# Nanobody substitutions at the surface of an MSMEG_0570 family protein

The target is a bacterial protein of the MSMEG_0570 family, and the sequence used may represent a single domain. Its binding site is a mostly helical surface that mixes charged, polar and nonpolar side chains.

Target sequence: MPETHMEIRWPDQSTESCYSPSTVIGEYLQAGKDYPLAEFVERCDQALNEASERVRKKYGYACSAASDQNEHIKRQAAKQPAGQVNVLRIHS

Starting nanobody (VHH) sequence: QVQLQESGGGLVQAGGSLRLSCAASGFPVRRRSMGWYRQAPGKEREFVAAILTSGFIIYADSVKGRFTISRDNAKNTVYLQMNSLKPEDTAVYYCAAEQLRRRDSEEYWGQGTQVTVSS

Modelled complex:
């Protein structure tokens, strides 16, 4: 699967680019949409776990890129105020 | 059928504590994002705390350090331990469950339990 990049804006208005090893993240999150922080984290967790599971099922090894990104998102979310996350763009 | 029933509300003096319970039926609480919200008279409903399917926990800034959300999978119940209560915590507290779908989500809400904090 082609890798995917997602640009977001956190509730504190900072921006970053999130990496996914597959297009699955675009099935859980949509560009141009705002998500409550809790929902955003949950959607990212489900998307990245599914991406990692697809790699494991096909190739027999854990995808460290997906788990690293998931941990990073949770670490950043823990520093954020409550509010909305804006998904600015998703591109492969 | 999904049902959420809150309990444990009541009248308490400022500085006191309460533990709210949300008993769920029709789904395992470990399988959904579970949250607490509150609505004071004349105000919009506001987020209080959530525990995600992964176990990740998020609090509103106004309750950090005073409130603790937890989940008991065996009892299929989510709790909100509220310590150091203040009069501004007075509200109806609602339990909510969110079932994620790739393109959408479903929300279920309890009926609410009244918490009144006197000064």
């Amino acid at each position: 699967m082609p890798e995917t990049h997602m640009e977001i804006r956190w509730p504190d208005q900072s921006t970053e680019s999130c990496y996914s090893p597959s297009t699955v993240i675009g099935e859980y999150l949509q560009a141009g949409k705002d998500y409550p922080l809790a929902e955003f984290v949950e959607r990212c967790d489900q998307a990245l776990n599914e991406a990692s599971e697809r790699v494991r099922k096909k190739y027999g090894y854990a995808c460290s890129a997906a788990s690293d990104q998931n941990e990073h998102i949770k670490r950043q979310a823990a520093k954020q105020p409550a509010g909305q996350v804006n998904v600015l763009r998703i591109h492969s | 059928q999904v049902q959420l029933q809150e309990s444990g509300g009541g009248l308490v003096q400022a500085g006191g504590s309460l533990r709210l319970s949300c008993a769920a039926s029709g789904f395992p609480v470990r399988r959904r994002s579970m949250g607490w919200y509150r609505q004071a008279p004349g105000k919009e409903r506001e987020f209080v705390a959530a525990i995600l399917t992964s176990g990740f926990i998020i609090y509103a800034d106004s309750v950090k350090g005073r409130f603790t959300i937890s989940r008991d999978n065996a009892k299929n119940t989510v709790y909100l331990q509220m310590n150091s209560l203040k009069p501004e915590d007075t509200a109806v507290y609602y339990c909510a469950a969110e079932q994620l779908r790739r393109r959408d989500s479903e929300e279920y809400w309890g009926q609410g339990t009244q918490v009144t904090v006197s000064s």

Numbering runs sequentially along each chain and follows no antibody scheme. All structures and binding outcomes here come from computation, not from experiment.

In the starting model, the binder meets the target through its CDR2 and CDR3 loops. CDR2 lies against target L37, A38, V41 and E42 and reaches K74, A77 and A78, while CDR3 extends across target R43 toward E27 and Y28. Each mutant is built on and compared with the baseline, meaning the best design so far, initially the starting nanobody.

## 1. R102Q

R102Q, in CDR3, is predicted to be severely damaging. Binder R102 forms salt bridges with target E27 and E50, rests against Y28 and makes a backbone hydrogen bond to R43, although it also lies near the positive R54. The mutant cannot be placed reliably on the target, suggesting that the starting design depends on arginine's charge or reach.

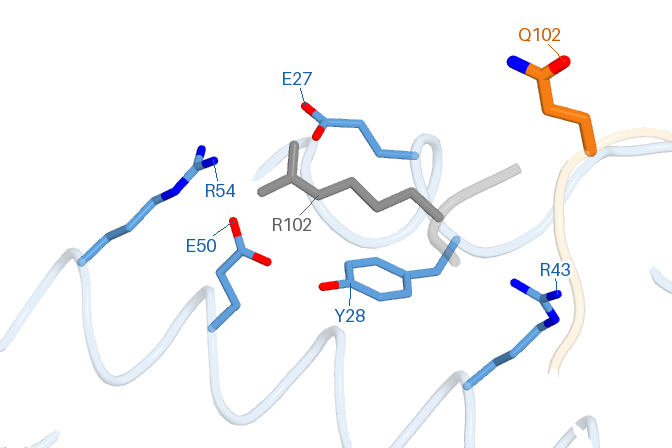
R102Q is laid onto the baseline pose near target E27, Y28 and E50, with the old side chain gray, the new one orange and target residues blue. Here and below, any dashes link polar atoms that lie close in one sampled model; the text counts only contacts that most of the models share.

## 2. R102L

The R102L mutant underperforms in silico. Leucine offers a nonpolar surface that could suit target Y28, but it cannot pair with E27 or E50. No dependable binding mode emerges, so lost charge pairing is only a plausible cause.

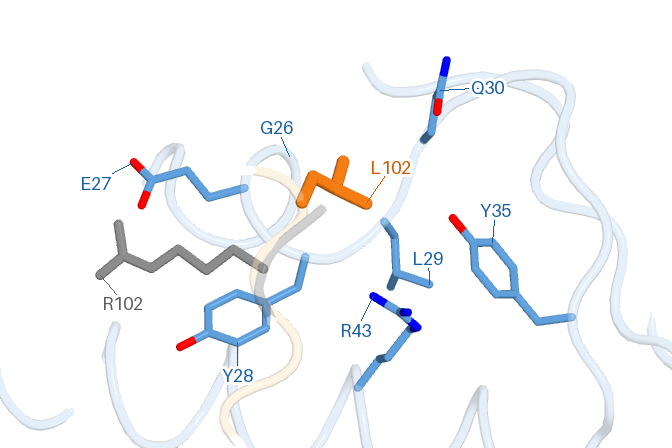
R102L is shown with target E27, Y28 and R43.

## 3. F56E

In CDR2, F56E is computed to be strongly unfavorable. The binder's phenylalanine lies against target V41, K74, A77 and A78, a largely nonpolar patch. Glutamate probably suits this surface poorly despite the nearby lysine, although the mutant's placement is uncertain.

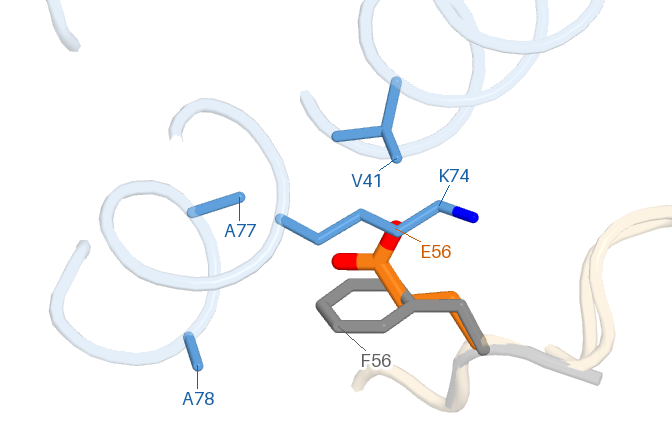
F56E is overlaid on the baseline pose beside target V41, K74, A77 and A78.

## 4. R102E+D104W+S105W

R102E+D104W+S105W underperforms by a wide margin in silico. R102E puts a negative charge where arginine pairs with target E27 and E50. Bulky tryptophans replace binder D104, which has a backbone hydrogen bond to target R43, and S105, which only grazes that residue. Repulsion and crowding are both possible, but the modelled complex is unreliable and no substitution is isolated.

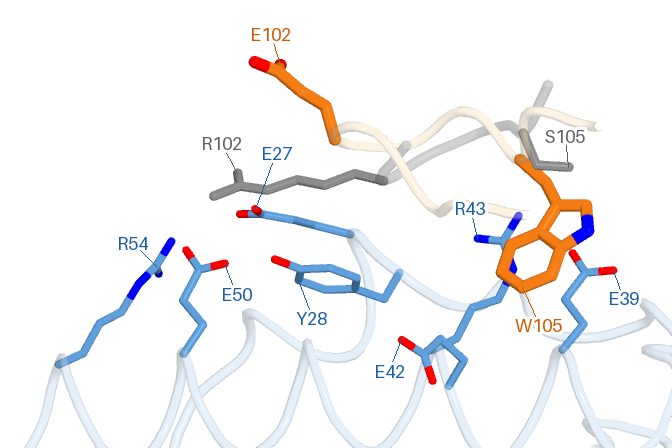
R102E and S105W appear with target E27, E39, R43 and E50.

## 5. L100E+R101E+R102Y

The CDR3 mutant L100E+R101E+R102Y is predicted to be highly damaging. In the baseline, binder L100 nestles among target E39, E42, R43 and Q46, and binder R101 makes a backbone hydrogen bond to R43. The mutant loses arginines and gains glutamates opposite an acidic surface, which may explain why it finds no well-defined position.

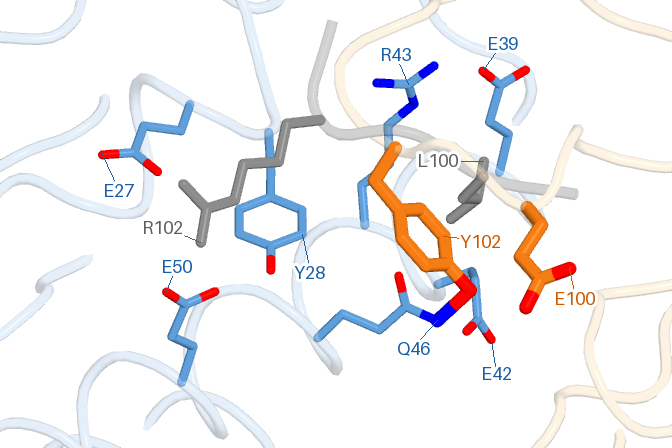
L100E and R102Y are drawn with target E27, Y28, E39, E42 and R43.

## 6. I58L

I58L, in CDR2, is predicted to be strongly advantageous and enters the baseline. Leucine keeps isoleucine's contacts with target L37 and A38 and also reaches A77, while binder F56 gives up target A77 and A78. The side chains are isomers, so the gain probably reflects shape: branching farther from the backbone appears to fit this nonpolar patch better.

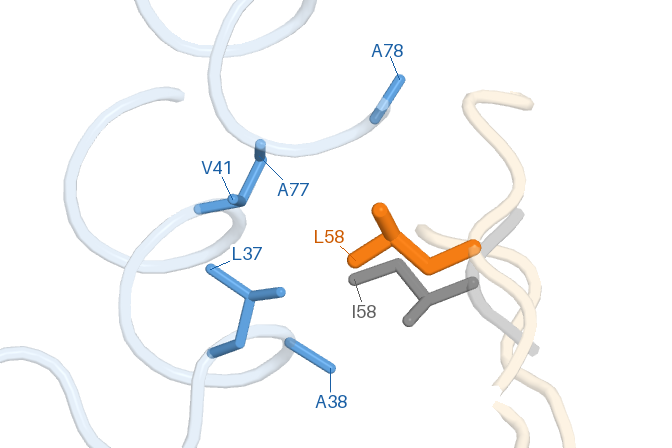
I58L is shown with target L37, A38 and A77.

## 7. T53E+S54R+L100Q

T53E+S54R+L100Q is computed to be very unfavorable. Binder T53, in CDR2, hydrogen-bonds to target E42, so glutamate here would confront a like charge. Binder S54 only brushes target D45 and K74, and L100Q makes a nonpolar CDR3 contact polar. The mutant's orientation is unresolved, and the contributions cannot be separated.

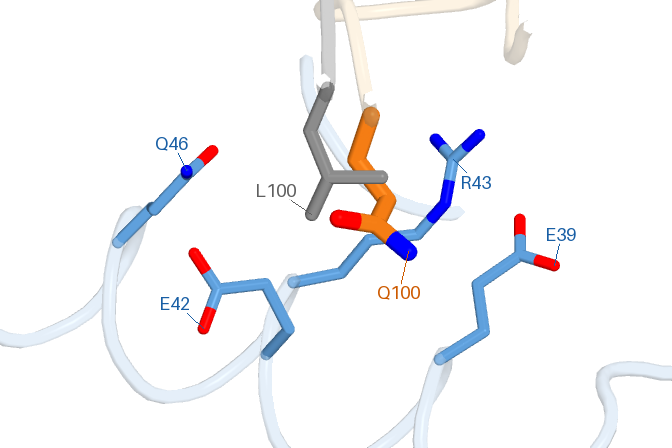
L100Q appears among target E39, E42, R43 and Q46.

## 8. L52M+E98F+D104S

In silico, L52M+E98F+D104S greatly underperforms the baseline. In CDR2, methionine preserves the packing of L52 against target V41 and E42. In CDR3, F98 has no stable partner where E98 touches target E39, and S104 lacks the backbone hydrogen bond of D104 to target R43. These CDR3 losses may matter, but none of the substitutions is tested alone.

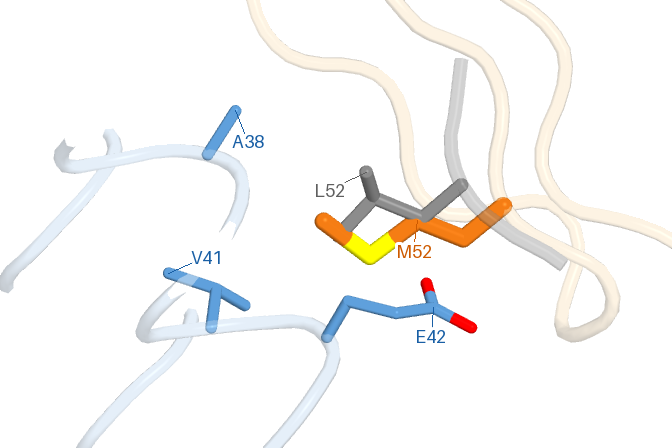
L52M is drawn beside target A38, V41 and E42.

## 9. L58V

L58V is predicted to be severely damaging. Valine retains target A38 but loses L37 and A77. Elsewhere, binder F56 regains target A77 and A78, binder D61 meets target P81, and binder E98 and L100 stop packing against target E39. Like isoleucine, valine branches next to the backbone, and it is shorter still, which supports a preference for leucine's shape and reach.

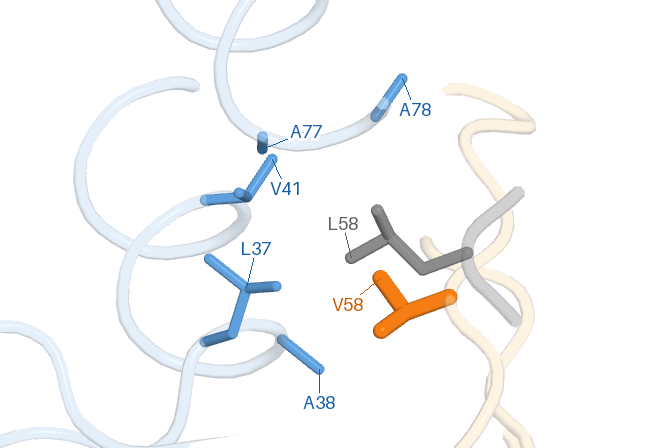
L58V is shown with target L37, A38 and A77.

## 10. D104P

The CDR3 substitution D104P is computed to be highly unfavorable. Binder D104 makes a backbone hydrogen bond to target R43. Proline restricts backbone geometry and lacks an amide hydrogen, so it may disturb this part of the loop, but there is no trustworthy model of the complex to confirm it.

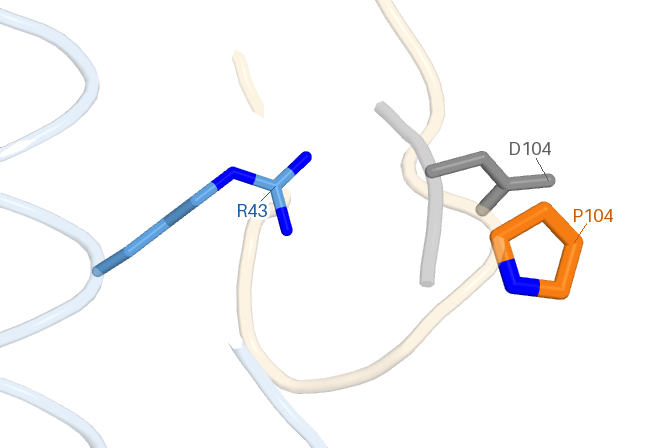
D104P appears with target R43.

## 11. S105E

S105E underperforms heavily in silico. The small CDR3 serine makes only glancing contact with target E39 and R43. Glutamate could be repelled by E39 or alter the loop around R43. With the mutant's position uncertain, the contacts do not explain so large an effect.

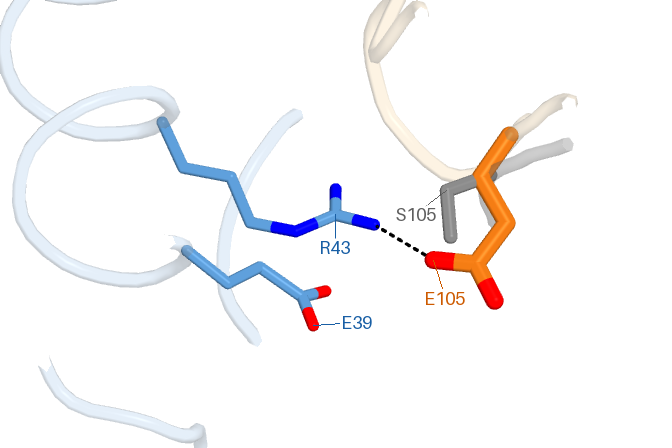
S105E is drawn near target E39 and R43.

## 12. L100I

L100I outperforms by a wide margin in silico and joins I58L in the baseline. Isoleucine keeps target E42, R43 and Q46 and trades E39 for Y28. Binder R103 gains a backbone-to-backbone hydrogen bond with target E27, while binder R101 loses its bond to target R43. Branching near the backbone, disfavored at binder position 58, may here help seat CDR3.

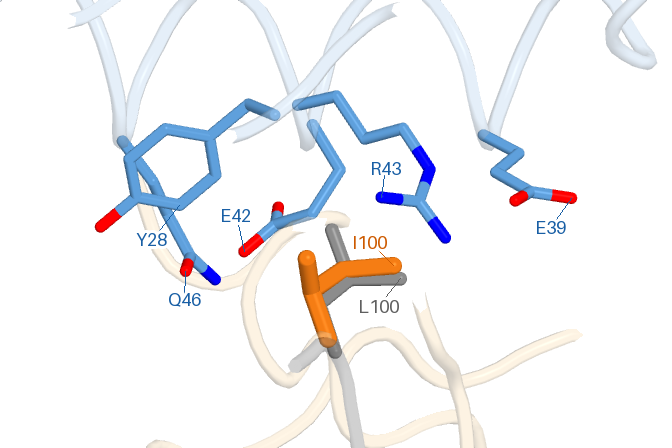
L100I is shown among target Y28, E39, E42, R43 and Q46.

## 13. S33I+I57T+E98K

S33I+I57T+E98K is computed to be favorable, and all three substitutions are carried forward. E98K turns a like-charge encounter with target E39 into a salt bridge. In CDR1, I33 touches target E42 as serine does, and CDR2 position 57 has no lasting contact before or after. Binder I100 also exchanges target Y28 for E39. The charge reversal is an appealing explanation, but its share is not isolated.

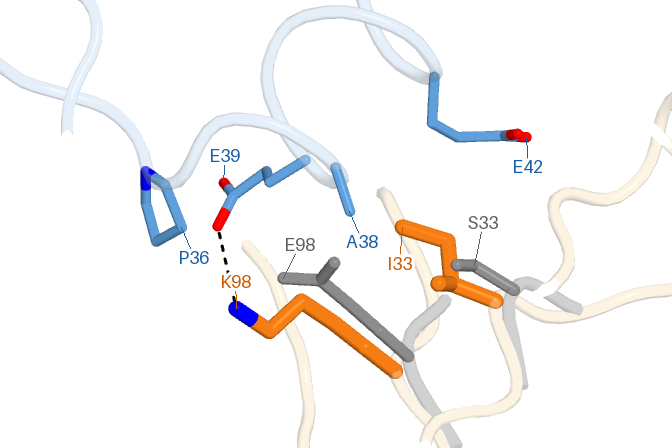
E98K and S33I appear with target A38, E39 and E42.

## 14. A50L+T53Y+I100L

A50L+T53Y+I100L is predicted to be very damaging. In CDR2, A50 scarcely meets target A38, whereas L50 presses against E42. Binder Y53 loses threonine's hydrogen bonds to E42 and lies against target D45, Q46 and N49. Binder L100 loses target E39 but adds backbone hydrogen bonds to R43 and Q46.

The nanobody shifts, and binder L52 and L58 leave target V41 and A77, respectively. Framework K64 also loses its hydrogen bond to the backbone of target A78. New contacts, including those of binder I33 and F47, apparently fail to compensate, though no single substitution can be blamed.

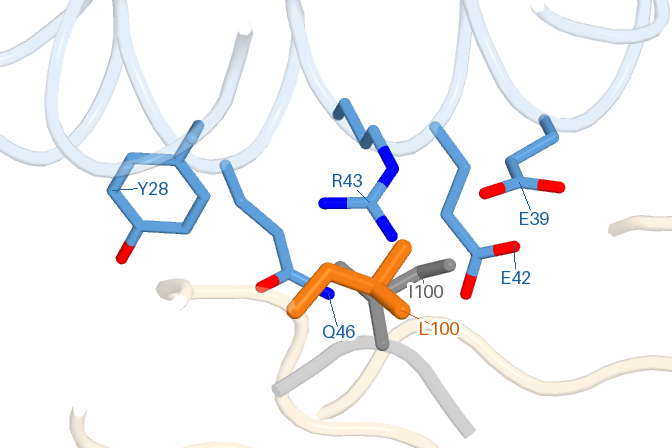
I100L is drawn with target E39, E42, R43 and Q46.

## 15. S54R

S54R is predicted to be tolerated, with no clear gain, so the baseline stands. Serine only skirts target D45 and K74, whereas arginine forms a salt bridge with D45 and touches N49. Binder F56 regains target V41 and binder R101 its bond to target R43, while binder K98 loses packing against target E39. The cost of removing water from the new charge pair may offset its attraction.

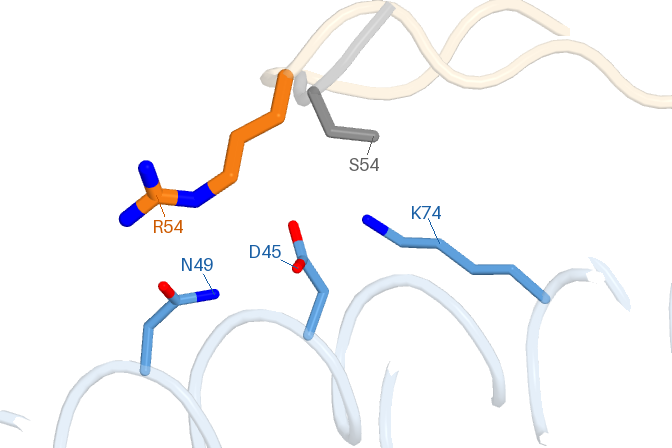
S54R is shown beside target D45, N49 and K74.

## 16. S54K

S54K is computed to be neutral and is not retained. Lysine also forms a salt bridge with target D45. Among other adjustments, binder I33 gains target A38 and binder I100 loses target Q46. Together with S54R, this suggests that pairing with D45 adds little to predicted binding.

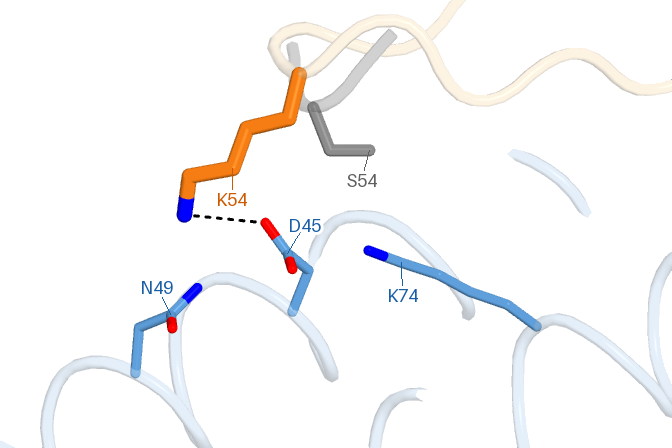
S54K appears beside target D45, N49 and K74.

## 17. R102F

R102F performs about as well as the baseline in silico and does not replace it. Phenylalanine gives up the salt bridges with target E27 and E50, but lies against E27 and Y28 and keeps the backbone hydrogen bond to R43. Binder R103 gains a backbone bond to R43 too. Unlike the starting design, this baseline may be anchored well enough elsewhere to spare the charge.

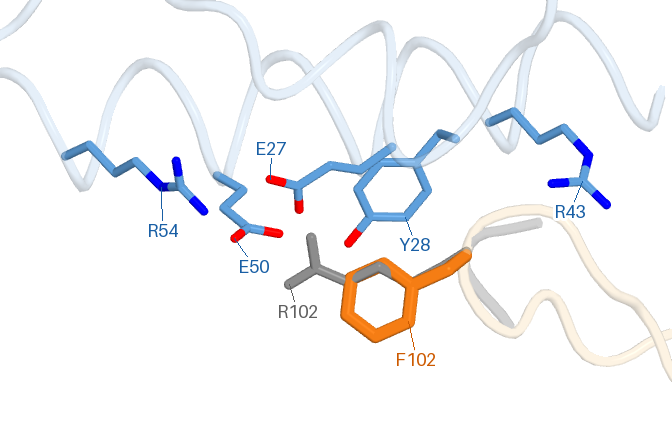
R102F is drawn with target E27, Y28, R43 and E50.

## 18. F56E

On the current baseline, F56E is predicted to be severely damaging. Both side chains touch target K74, so the local contacts offer little explanation. Farther away, binder K98 loses packing against target E39, and binder D104 its backbone hydrogen bond to target R43. The aromatic ring may help position the whole nanobody, or added negative charge may be costly against this acidic site.

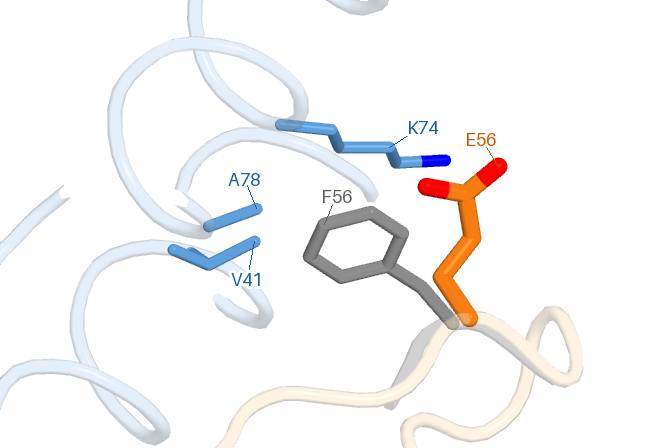
F56E is shown with target V41, K74 and A78.

## 19. R102N

R102N is predicted to be tolerated, ranking level with the baseline, which is kept. Asparagine retains only the backbone hydrogen bond to target R43, losing E27, Y28 and E50, and binder I100 loses target Q46. Since both a small polar residue and an aromatic one serve here, the side chain appears to matter little in this background.

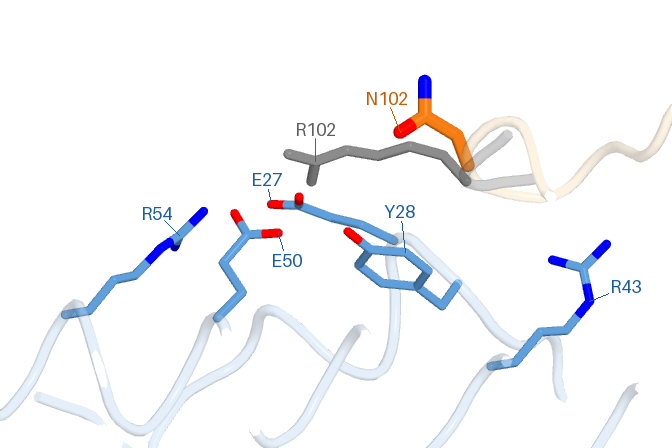
R102N appears with target E27, Y28, R43 and E50.

## Final design and interface preferences

The best design is mutant 13, which carries S33I+I57T+I58L+E98K+L100I relative to the start. It greatly outperforms the starting nanobody in silico, and its interface is modelled with confidence.

Final sequence: QVQLQESGGGLVQAGGSLRLSCAASGFPVRRRIMGWYRQAPGKEREFVAAILTSGFTLYADSVKGRFTISRDNAKNTVYLQMNSLKPEDTAVYYCAAKQIRRRDSEEYWGQGTQVTVSS

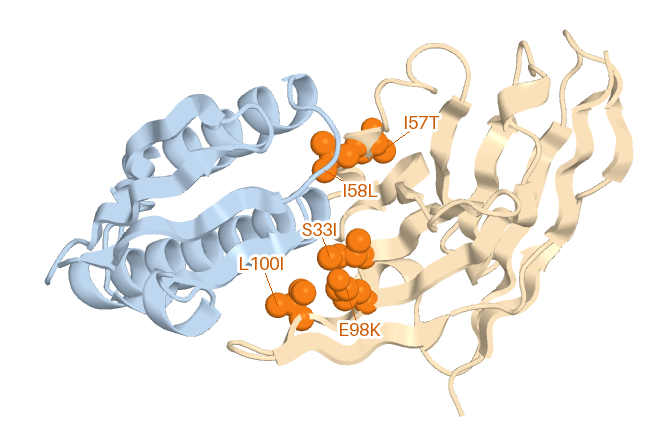
The final complex shows the target in pale blue and the binder in pale orange, with side chains that differ from the start as orange spheres.

The predictions favor a binder that covers the target's nonpolar patch with CDR2. This calls for leucine at position 58 against target L37, A38 and A77, supported by binder L52 on target A38 and V41 and binder F56 on target K74. The small, polar binder T53 supplies hydrogen bonds to target E42, and framework K64 bonds to the backbone of target A78.

In CDR3, the predictions favor isoleucine at position 100 and a loop that keeps its backbone hydrogen bonds to target R43. Lysine at position 98 complements target E39, although its benefit is seen only in combination. Arginine at position 102 matters in the starting design but can give way to phenylalanine or asparagine in the final one, and a positive residue at CDR2 position 54 is optional.

The models disfavor valine or isoleucine at binder position 58, proline at 104, and glutamate at 56 or 105. Every mutant that introduces a glutamate underperforms, yet an extra salt bridge does not ensure a gain. Against this target, the largest predicted improvements come from matching the shape of a nonpolar side chain to its position.